# An antibody Fv against a deazaflavin-dependent nitroreductase

The target, a deazaflavin-dependent nitroreductase from Actinomycetes: MAYLRIDGKLIVIGSFAGADVNPAWVHNLRANPAAHVEIGTESFDVIARELPPAERDAAFPKITAAAPGFGDYQAKTTRVIPLFELQPTN

The starting antibody Fv: VH: EVQLQQSGPELVKPGASVKISCKASGYTFTDSEMNWVKQSHGKSLEWIGDILTQNGKTSYNQKFKARATLTVDKSSSTAYMELRSLTSEDSAVYYCVKADSGDDDVEIFEVWGTGTTVTVSS VL: DIVMTQSPASLAVSLGQRATISCRASKSLSAISLNFLHWYQQKPGQPPKLLIYLGSKLASGVPVRFSGSGSGTDFTLNIHPVEEEDVATYYCQHGWRLPYTFGSGTKLEIK

Folding the sequences together gives this model.
């Protein structure tokens, strides 16, 4: 799962290449936002928050500036590629 | 098992067009993209373009944009590539390639078609 | 377009030894915790087959004697130990943005 930090928040990207379907993990997080994640050498429990449209649209240009291929994916698909914030549950 | 079965070899004259088919099986055809790649004899691979099979939206490598057309037929799970105004430089093996996302949801070329040899000669 | 430069163009390696194949990109392929670089094997008379994706991840069914490493502009495919079935041409490809481009290939032979 592709991830980055934006303004201190851990963001994951719900692309499925350029396809018009979401990856299975997007469906799973929408149904149950509690998850266990492994990022780098670390693993921890999180609550996933799907970014609302205004927040998602503010964040996505930061992703495409860093990794422009996600802009190619978004340009091709009819769905809005969702973004999720992963919030650690210490 | 995902399979991409391509149409047979083509022998064509300069200036003609060719239309290559790629029949997909073993997955939901409308859930992914189909890519096309050219391999010239003794040369590296060149990406031609892709098509999103659900809505028919295409992206093209600028080198091929004027002469290539990608289409799909969802009812038969078949992708097509037409290449027009052929020259001897178009003699190559052409592959369709199903895009997959791997476990990081980025595009990878995991499943390749059987290949279609196009020979352009006078 | 991103230029992908492979070296060497060919190599011959004894059975059981290590083959090392290099790929250099004209710009960085690393961002958002990913390396947008993939490796393919093409045996004679066959389509290419995905070996390594995102710099270091093994594709399904690929033996662990294949490994990928590197980041930024410099990437390496290692094969250790080399076996007879590894006679093939190996290509790198970037997935950074459209259009995708490939390296010119490295032909591996057994000596």
């Amino acid at each position: 799962m592709a991830y980055l930090r934006i303004d201190g928040k851990l963001i994951v990207i719900g692309s499925f290449a350029g396809a018009d379907v979401n990856p299975a993990w997007v469906h799973n997080l929408r149904a149950n936002p509690a998850a266990h994640v492994e990022i780098g050498t670390e693993s921890f429990d999180v609550i996933a928050r799907e970014l609302p449209p205004a927040e998602r649209d503010a964040a996505f240009p930061k992703i495409t500036a860093a990794a422009p291929g996600f802009g190619d994916y978004q340009a091709k698909t009819t769905r809005v590629i969702p973004l999720f914030e992963l919030q650690p549950t210490n | 098992e995902v399979q991409l079965q391509q149409s047979g070899p083509e022998l064509v004259k300069p200036g003609a067009s060719v239309k290559i088919s790629c029949k997909a099986s073993g997955y939901t055809f409308t859930d992914s993209e189909m890519n096309w790649v050219k391999q010239s004899h003794g040369k590296s691979l060149e990406w031609i373009g892709d098509i999103l099979t659900q809505n028919g939206k295409t992206s093209y490598n600028q080198k091929f944009k004027a002469r290539a057309t990608l289409t799909v037929d969802k009812s038969s799970s078949t992708a097509y590539m037409e290449l027009r105004s052929l020259t001897s430089e178009d003699s190559a093996v052409y592959y369709c390639v199903k895009a997959d996302s791997g476990d990081d949801d980025v595009e990878i070329f995991e499943v390749w078609g059987t290949g279609t040899t196009v020979t352009v000669s006078s | 377009d991103i230029v992908m430069t492979q070296s060497p163009a060919s190599l011959a390696v004894s059975l059981g030894q290590r083959a090392t194949i290099s790929c250099r990109a004209s710009k960085s392929l690393s961002a958002i915790s990913l390396n947008f670089l993939h490796w393919y094997q093409q045996k004679p008379g066959q389509p290419p087959k995905l070996l390594i994706y995102l710099g270091s991840k093994l594709a399904s069914g690929v033996p662990v004697r294949f490994s990928g490493s590197g980041s930024g502009t410099d990437f390496t495919l290692n094969i250790h130990p080399v076996e007879e079935e590894d006679v093939a041409t190996y290509y790198c490809q970037h997935g950074w943005r459209l259009p995708y481009t490939f390296g010119s290939g490295t032909k591996l032979e057994i000596k």

The site spans the target's N-terminus, the region from Ser15 to Trp25, and a largely helical stretch from Ala66 to Thr78. Antibody residues carry H: or L: for heavy or light chain and are numbered sequentially along each chain; target residues have no prefix.

Every structure and binding outcome here is computed, and none is measured. Each candidate mutates the reference, the best design so far, and is compared with it.

## The CDR3 loops

Problem: Say whether combining H:S101L, H:V106E and L:L98N hurts or helps predicted binding.

Solution: It hurts greatly. H:Leu101 still rests on Phe16, but H:Glu106 gives up valine's packing against Phe70 and Tyr73, and L:Asn98 loses both packing and a backbone hydrogen bond with Asp72. A charge beside two aromatic rings is a plausible cost, though no mutation is isolated.

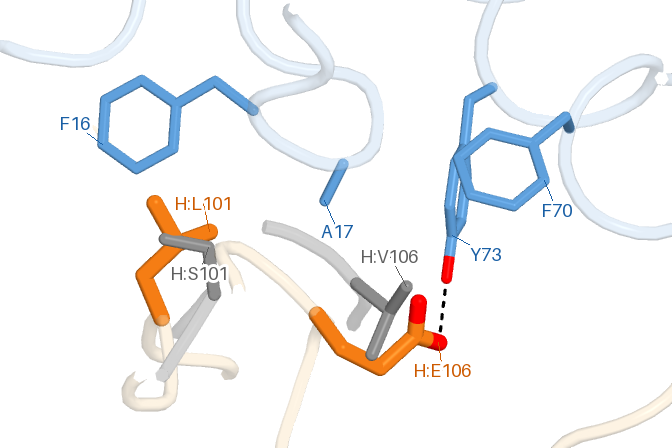
H:V106E and H:S101L near Phe16, Phe70 and Tyr73, with old side chains gray, new ones orange and target residues blue. Only one of the repeated predictions is pictured each time, with dashes for its possible hydrogen bonds; some don't hold up in repeat predictions, and the text doesn't count them.

Problem: Does L:L98I disrupt association with the target?

Solution: No, predicted association is essentially unaffected. Like leucine, isoleucine packs against Asp72 and keeps the backbone hydrogen bond. Neighboring L:Arg97 gains a salt bridge to Asp72 without evident benefit, and the reference stands.

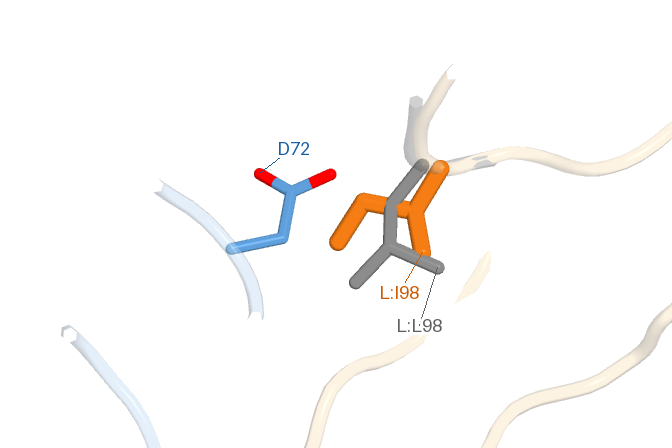
L:L98I beside Asp72.

## The heavy chain at Lys76 and Phe16

Problem: Does the H:E33H candidate bind less well than the reference?

Solution: No, it is predicted to bind better and becomes the reference. In CDR-H1, glutamate contacts Gly18 and forms a salt bridge with Lys76; histidine only packs against and hydrogen-bonds to the lysine. Since H:Asp50 already pairs with Lys76, a neutral polar group may suit this spot better than a second acid.

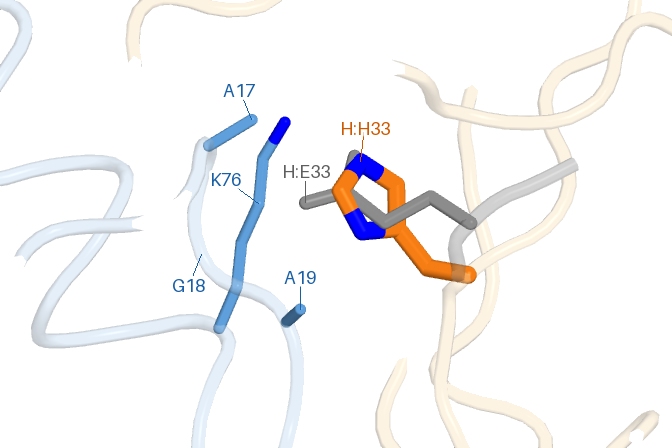
H:E33H with Ala17, Gly18, Ala19 and Lys76.

Problem: Is binding impaired by H:S101P?

Solution: Not at all; predicted binding is enhanced, and the mutation is kept. Serine and proline both pack on Phe16, so proline may help by stiffening CDR-H3. Elsewhere, H:Asn55 regains a hydrogen bond to Asp20, while H:His33 loses its bond to Lys76.

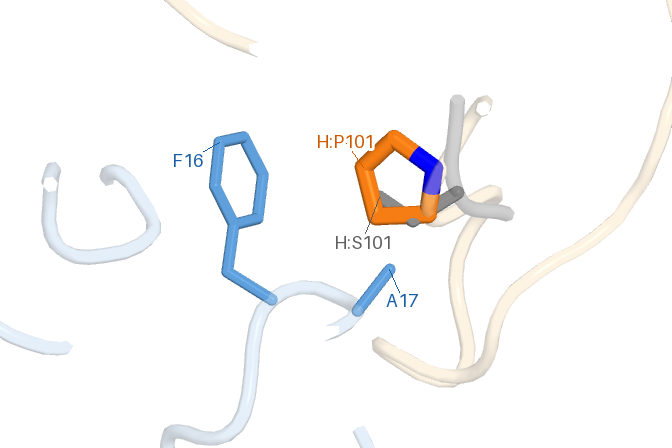
H:S101P beside Phe16 and Ala17.

## The light-chain loops

Problem: Say whether combining L:S33N, L:W96F and L:R97S hurts or helps.

Solution: It hurts predicted binding. L:Asn33 sits closer against Tyr3 than serine does, and L:Phe96 retains tryptophan's contacts with Pro68 and Gly69, but L:Ser97 only grazes Pro68, where arginine packs. The smaller CDR-L3 side chains may cover the helix less well, though their effects cannot be separated.

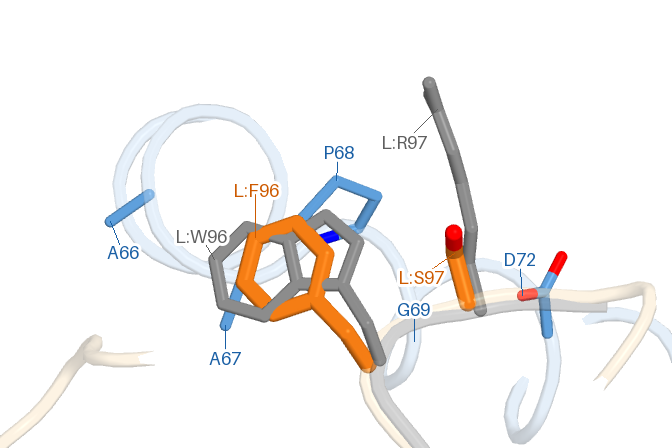
L:W96F and L:R97S near Pro68, Gly69 and Asp72.

Problem: Do H:Q54S, L:I32V and L:S33N together disrupt association?

Solution: No, the model has them promoting it, and all three enter the reference. In CDR-H2, H:Ser54 hydrogen-bonds to Asp20, which glutamine hardly reaches. In CDR-L1, L:Val32 keeps isoleucine's packing on Leu4, Ala67 and Phe70, adding Ala2 and a backbone bond with Tyr3. L:Asn33 goes beyond serine's glancing contact to pack on and hydrogen-bond to Tyr3. The credit belongs to the set.

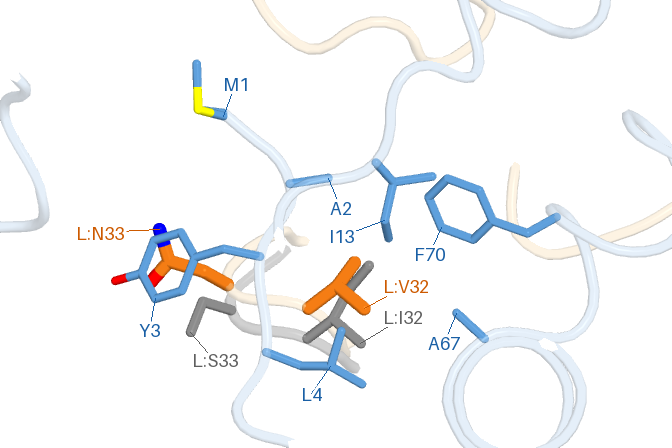
L:I32V and L:S33N with Ala2, Tyr3, Leu4, Ala67 and Phe70.

Problem: Does the L:L34R candidate bind less well than the reference?

Solution: Yes, less well in the prediction. Arginine keeps leucine's contact with Ala2 and also reaches Met1, but H:Asp104 loses its hydrogen bond to the Met1 backbone. A long, charged side chain may unsettle this end of the site.

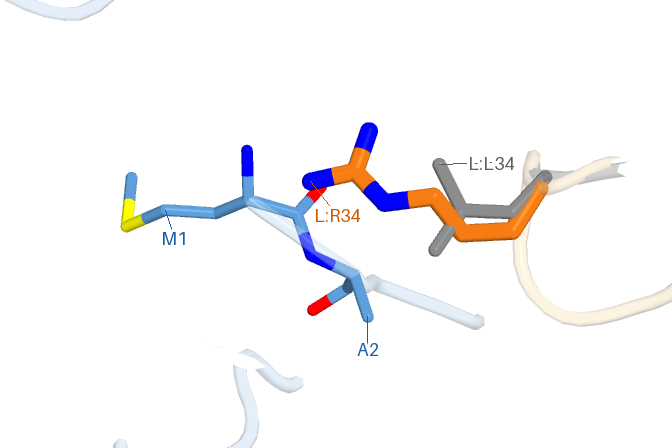
L:L34R beside Met1 and Ala2.

Problem: Is binding impaired by L:V32K, L:L34M and L:F36H together?

Solution: Yes, modelled binding is severely impaired. L:Lys32 retains only Leu4 among valine's partners. L:Met34 still meets Ala2, while L:His36 loses phenylalanine's light touch on Phe70. Putting lysine into a hydrophobic cluster is the likeliest cause, but it is not tested alone.

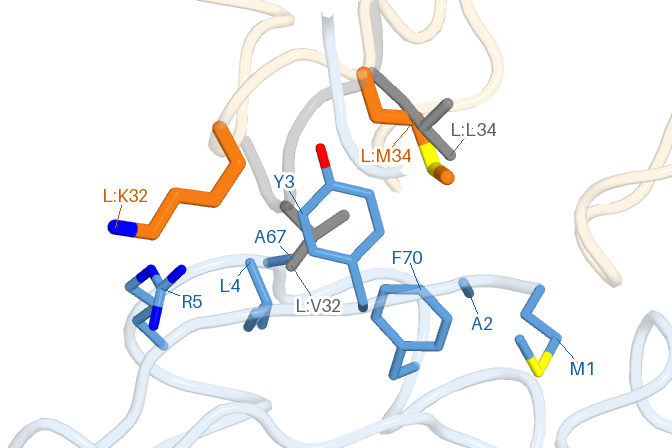
L:V32K and L:L34M near Ala2, Tyr3, Leu4, Ala67 and Phe70.

Problem: Say whether L:L98S hurts or helps.

Solution: It is predicted to hurt. Serine preserves the backbone hydrogen bond to Asp72 but loses the packing that leucine and isoleucine provide, suggesting that this position needs some bulk.

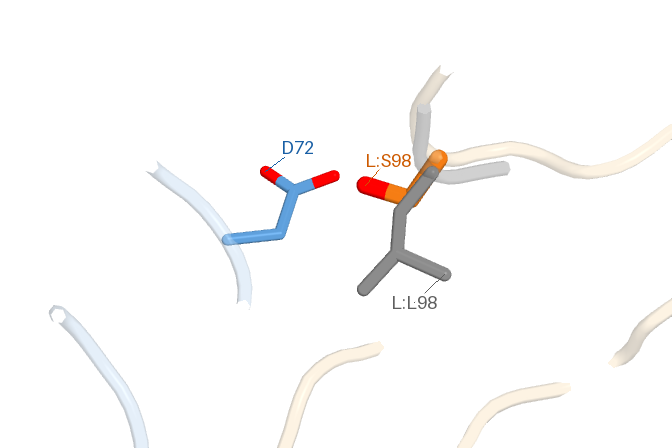
L:L98S beside Asp72.

Problem: Does L:R97F disrupt association?

Solution: No, computed association is about the same, so arginine stays. Phenylalanine packs on Pro68 as arginine does, which suggests that covering the proline matters more than carrying a charge.

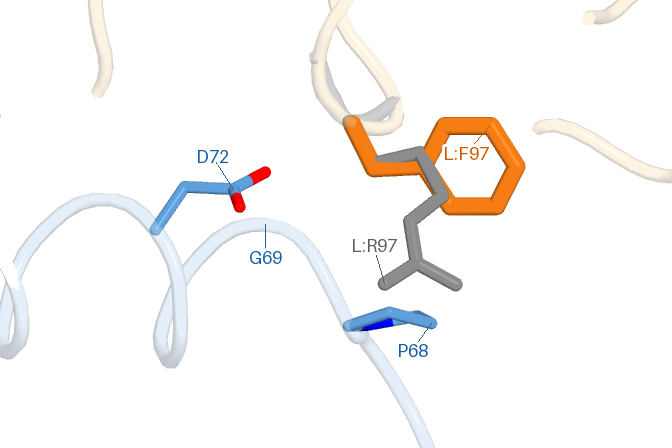
L:R97F with Pro68, Gly69 and Asp72.

## Around Asp20, Trp25 and the Asp72–Lys76 helix

Problem: Does a candidate with H:N55Y, H:D105N and L:L34A bind less well than the reference?

Solution: Yes, it is expected to bind far less well. H:Tyr55 trades hydrogen bonds to Asp20 and the Lys76 backbone for packing on Thr78. H:Asn105 keeps the backbone bonds to Ser15, Phe16 and Ala17 but loses aspartate's bond to Trp25. L:Ala34 falls short of Ala2. Any of these losses could contribute.

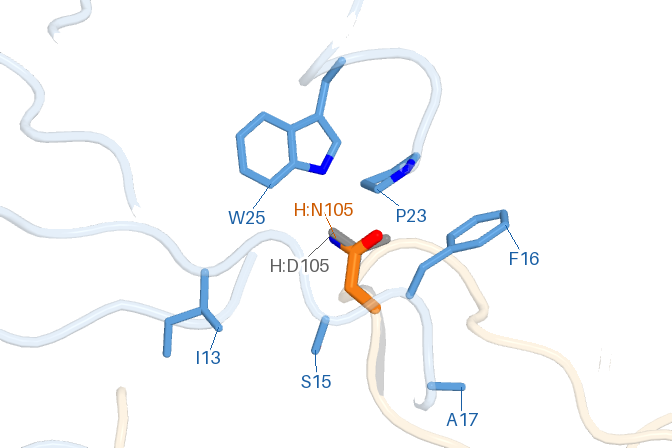
H:D105N with Ser15, Phe16, Ala17, Pro23 and Trp25.

Problem: Is binding impaired by H:H33S?

Solution: No, predicted binding is preserved, and the reference is unchanged. Histidine here hydrogen-bonds to Lys76 and the Ala17 backbone and packs on Gly18, whereas serine merely brushes Lys76. A new salt bridge from H:Glu107 to Lys76 may compensate, or histidine's contacts may matter less than the absence of an acid here.

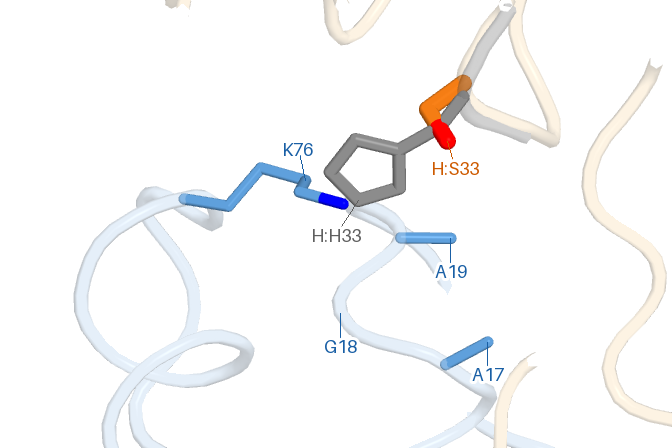
H:H33S with Ala17, Gly18, Ala19 and Lys76.

Problem: Say whether H:S32T hurts or helps.

Solution: Neither, according to the prediction, so serine remains. It only skims Ala19, and threonine makes no lasting target contact, so this position appears peripheral.

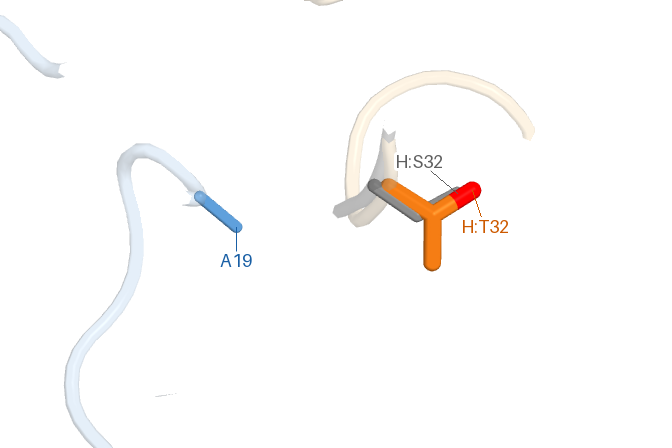
H:S32T near Ala19.

Problem: Does H:S54H disrupt association?

Solution: Yes, modelled association is weakened. Histidine still packs on Asp20 but lacks serine's hydrogen bond to it, and H:His33 loses its bonds to Ala17 and Lys76. A small hydroxyl group seems to fit beside the aspartate better than a ring.

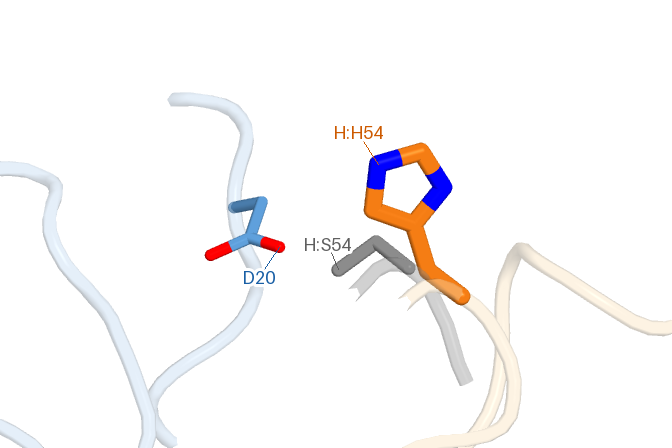
H:S54H beside Asp20.

Problem: Does the H:H33F candidate bind less well than the reference?

Solution: Yes, its predicted binding is weaker. Phenylalanine packs more widely, on Ala17, Gly18, Ala19 and Lys76, but cannot make histidine's hydrogen bonds. H:Glu107 again pairs with Lys76, so that bridge is no guarantee of compensation. Since serine is tolerated, the trouble may be a bulky nonpolar ring among polar groups.

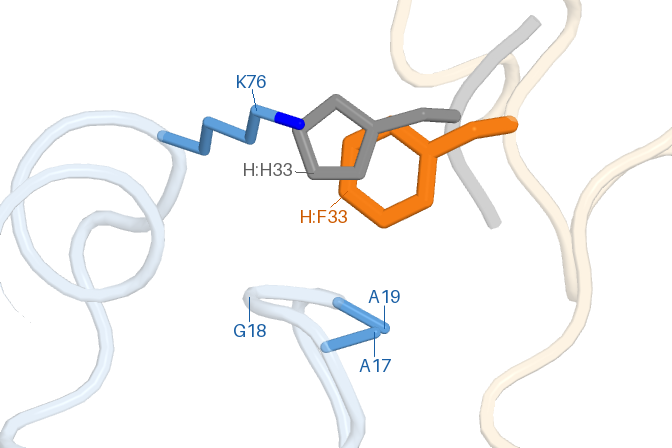
H:H33F with Ala17, Gly18, Ala19 and Lys76.

Problem: Is binding impaired by L:L98Y?

Solution: No, it is preserved in the model. Tyrosine retains leucine's packing and backbone bond with Asp72, consistent with a need for bulk. Its added hydrogen bond to Lys76 brings no clear gain, so leucine stays.

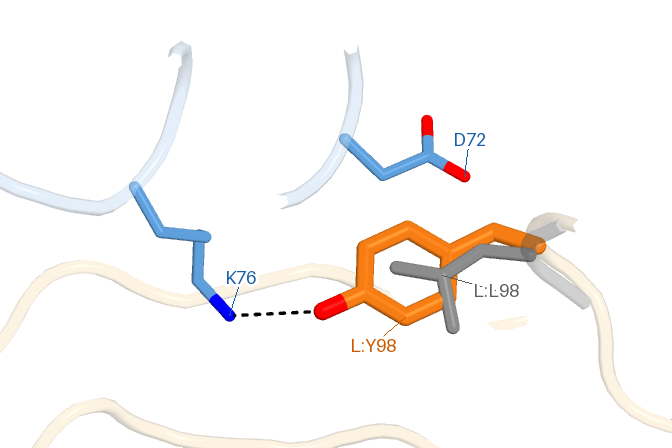
L:L98Y with Asp72 and Lys76.

## The whole interface

The best design carries H:E33H, H:Q54S, H:S101P, L:I32V and L:S33N. It is predicted to bind far better than the starting Fv, with a confidently modelled interface.

Its sequence: VH: EVQLQQSGPELVKPGASVKISCKASGYTFTDSHMNWVKQSHGKSLEWIGDILTSNGKTSYNQKFKARATLTVDKSSSTAYMELRSLTSEDSAVYYCVKADPGDDDVEIFEVWGTGTTVTVSS VL: DIVMTQSPASLAVSLGQRATISCRASKSLSAVNLNFLHWYQQKPGQPPKLLIYLGSKLASGVPVRFSGSGSGTDFTLNIHPVEEEDVATYYCQHGWRLPYTFGSGTKLEIK

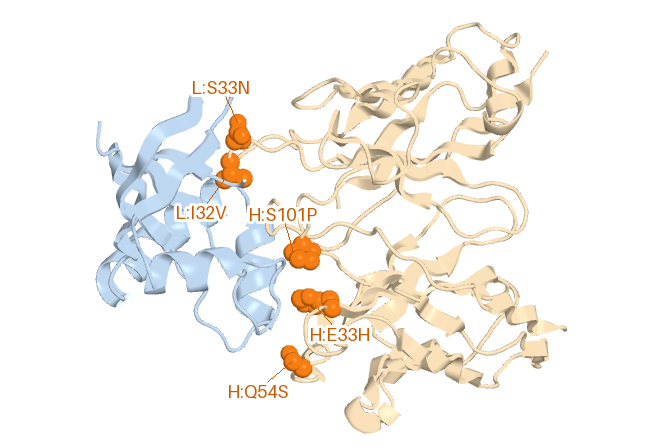
The final complex, with the target pale blue, the antibody pale orange and side chains that differ from the start as orange spheres.

The predictions favor nonpolar side chains at L:32 and H:106, both valine in the best design, against the patch formed by Leu4, Ala67, Phe70 and Tyr73. Charges there appear only in much poorer candidates, though always with other mutations. Proline is preferred at H:101 beside Phe16. Bulk seems useful at L:97 over Pro68 (arginine or phenylalanine) and at L:98 over Asp72 (leucine, isoleucine or tyrosine).

On the polar side, they favor histidine or serine at H:33, next to the salt bridge between H:Asp50 and Lys76, and compact hydrogen-bond donors at H:54 and H:55 for Asp20. H:Asp105 anchors the Ser15–Ala17 backbone and Trp25, while L:Asn33 and L:Leu34 hold the N-terminal segment. The support for H:Asn55, H:Asp105 and L:Asn33 comes only from contacts and combined mutations.

The predictions argue against glutamate or phenylalanine at H:33, histidine at H:54, arginine at L:34 and serine at L:98. They reward side chains that suit their surroundings, and an extra contact alone is often not enough.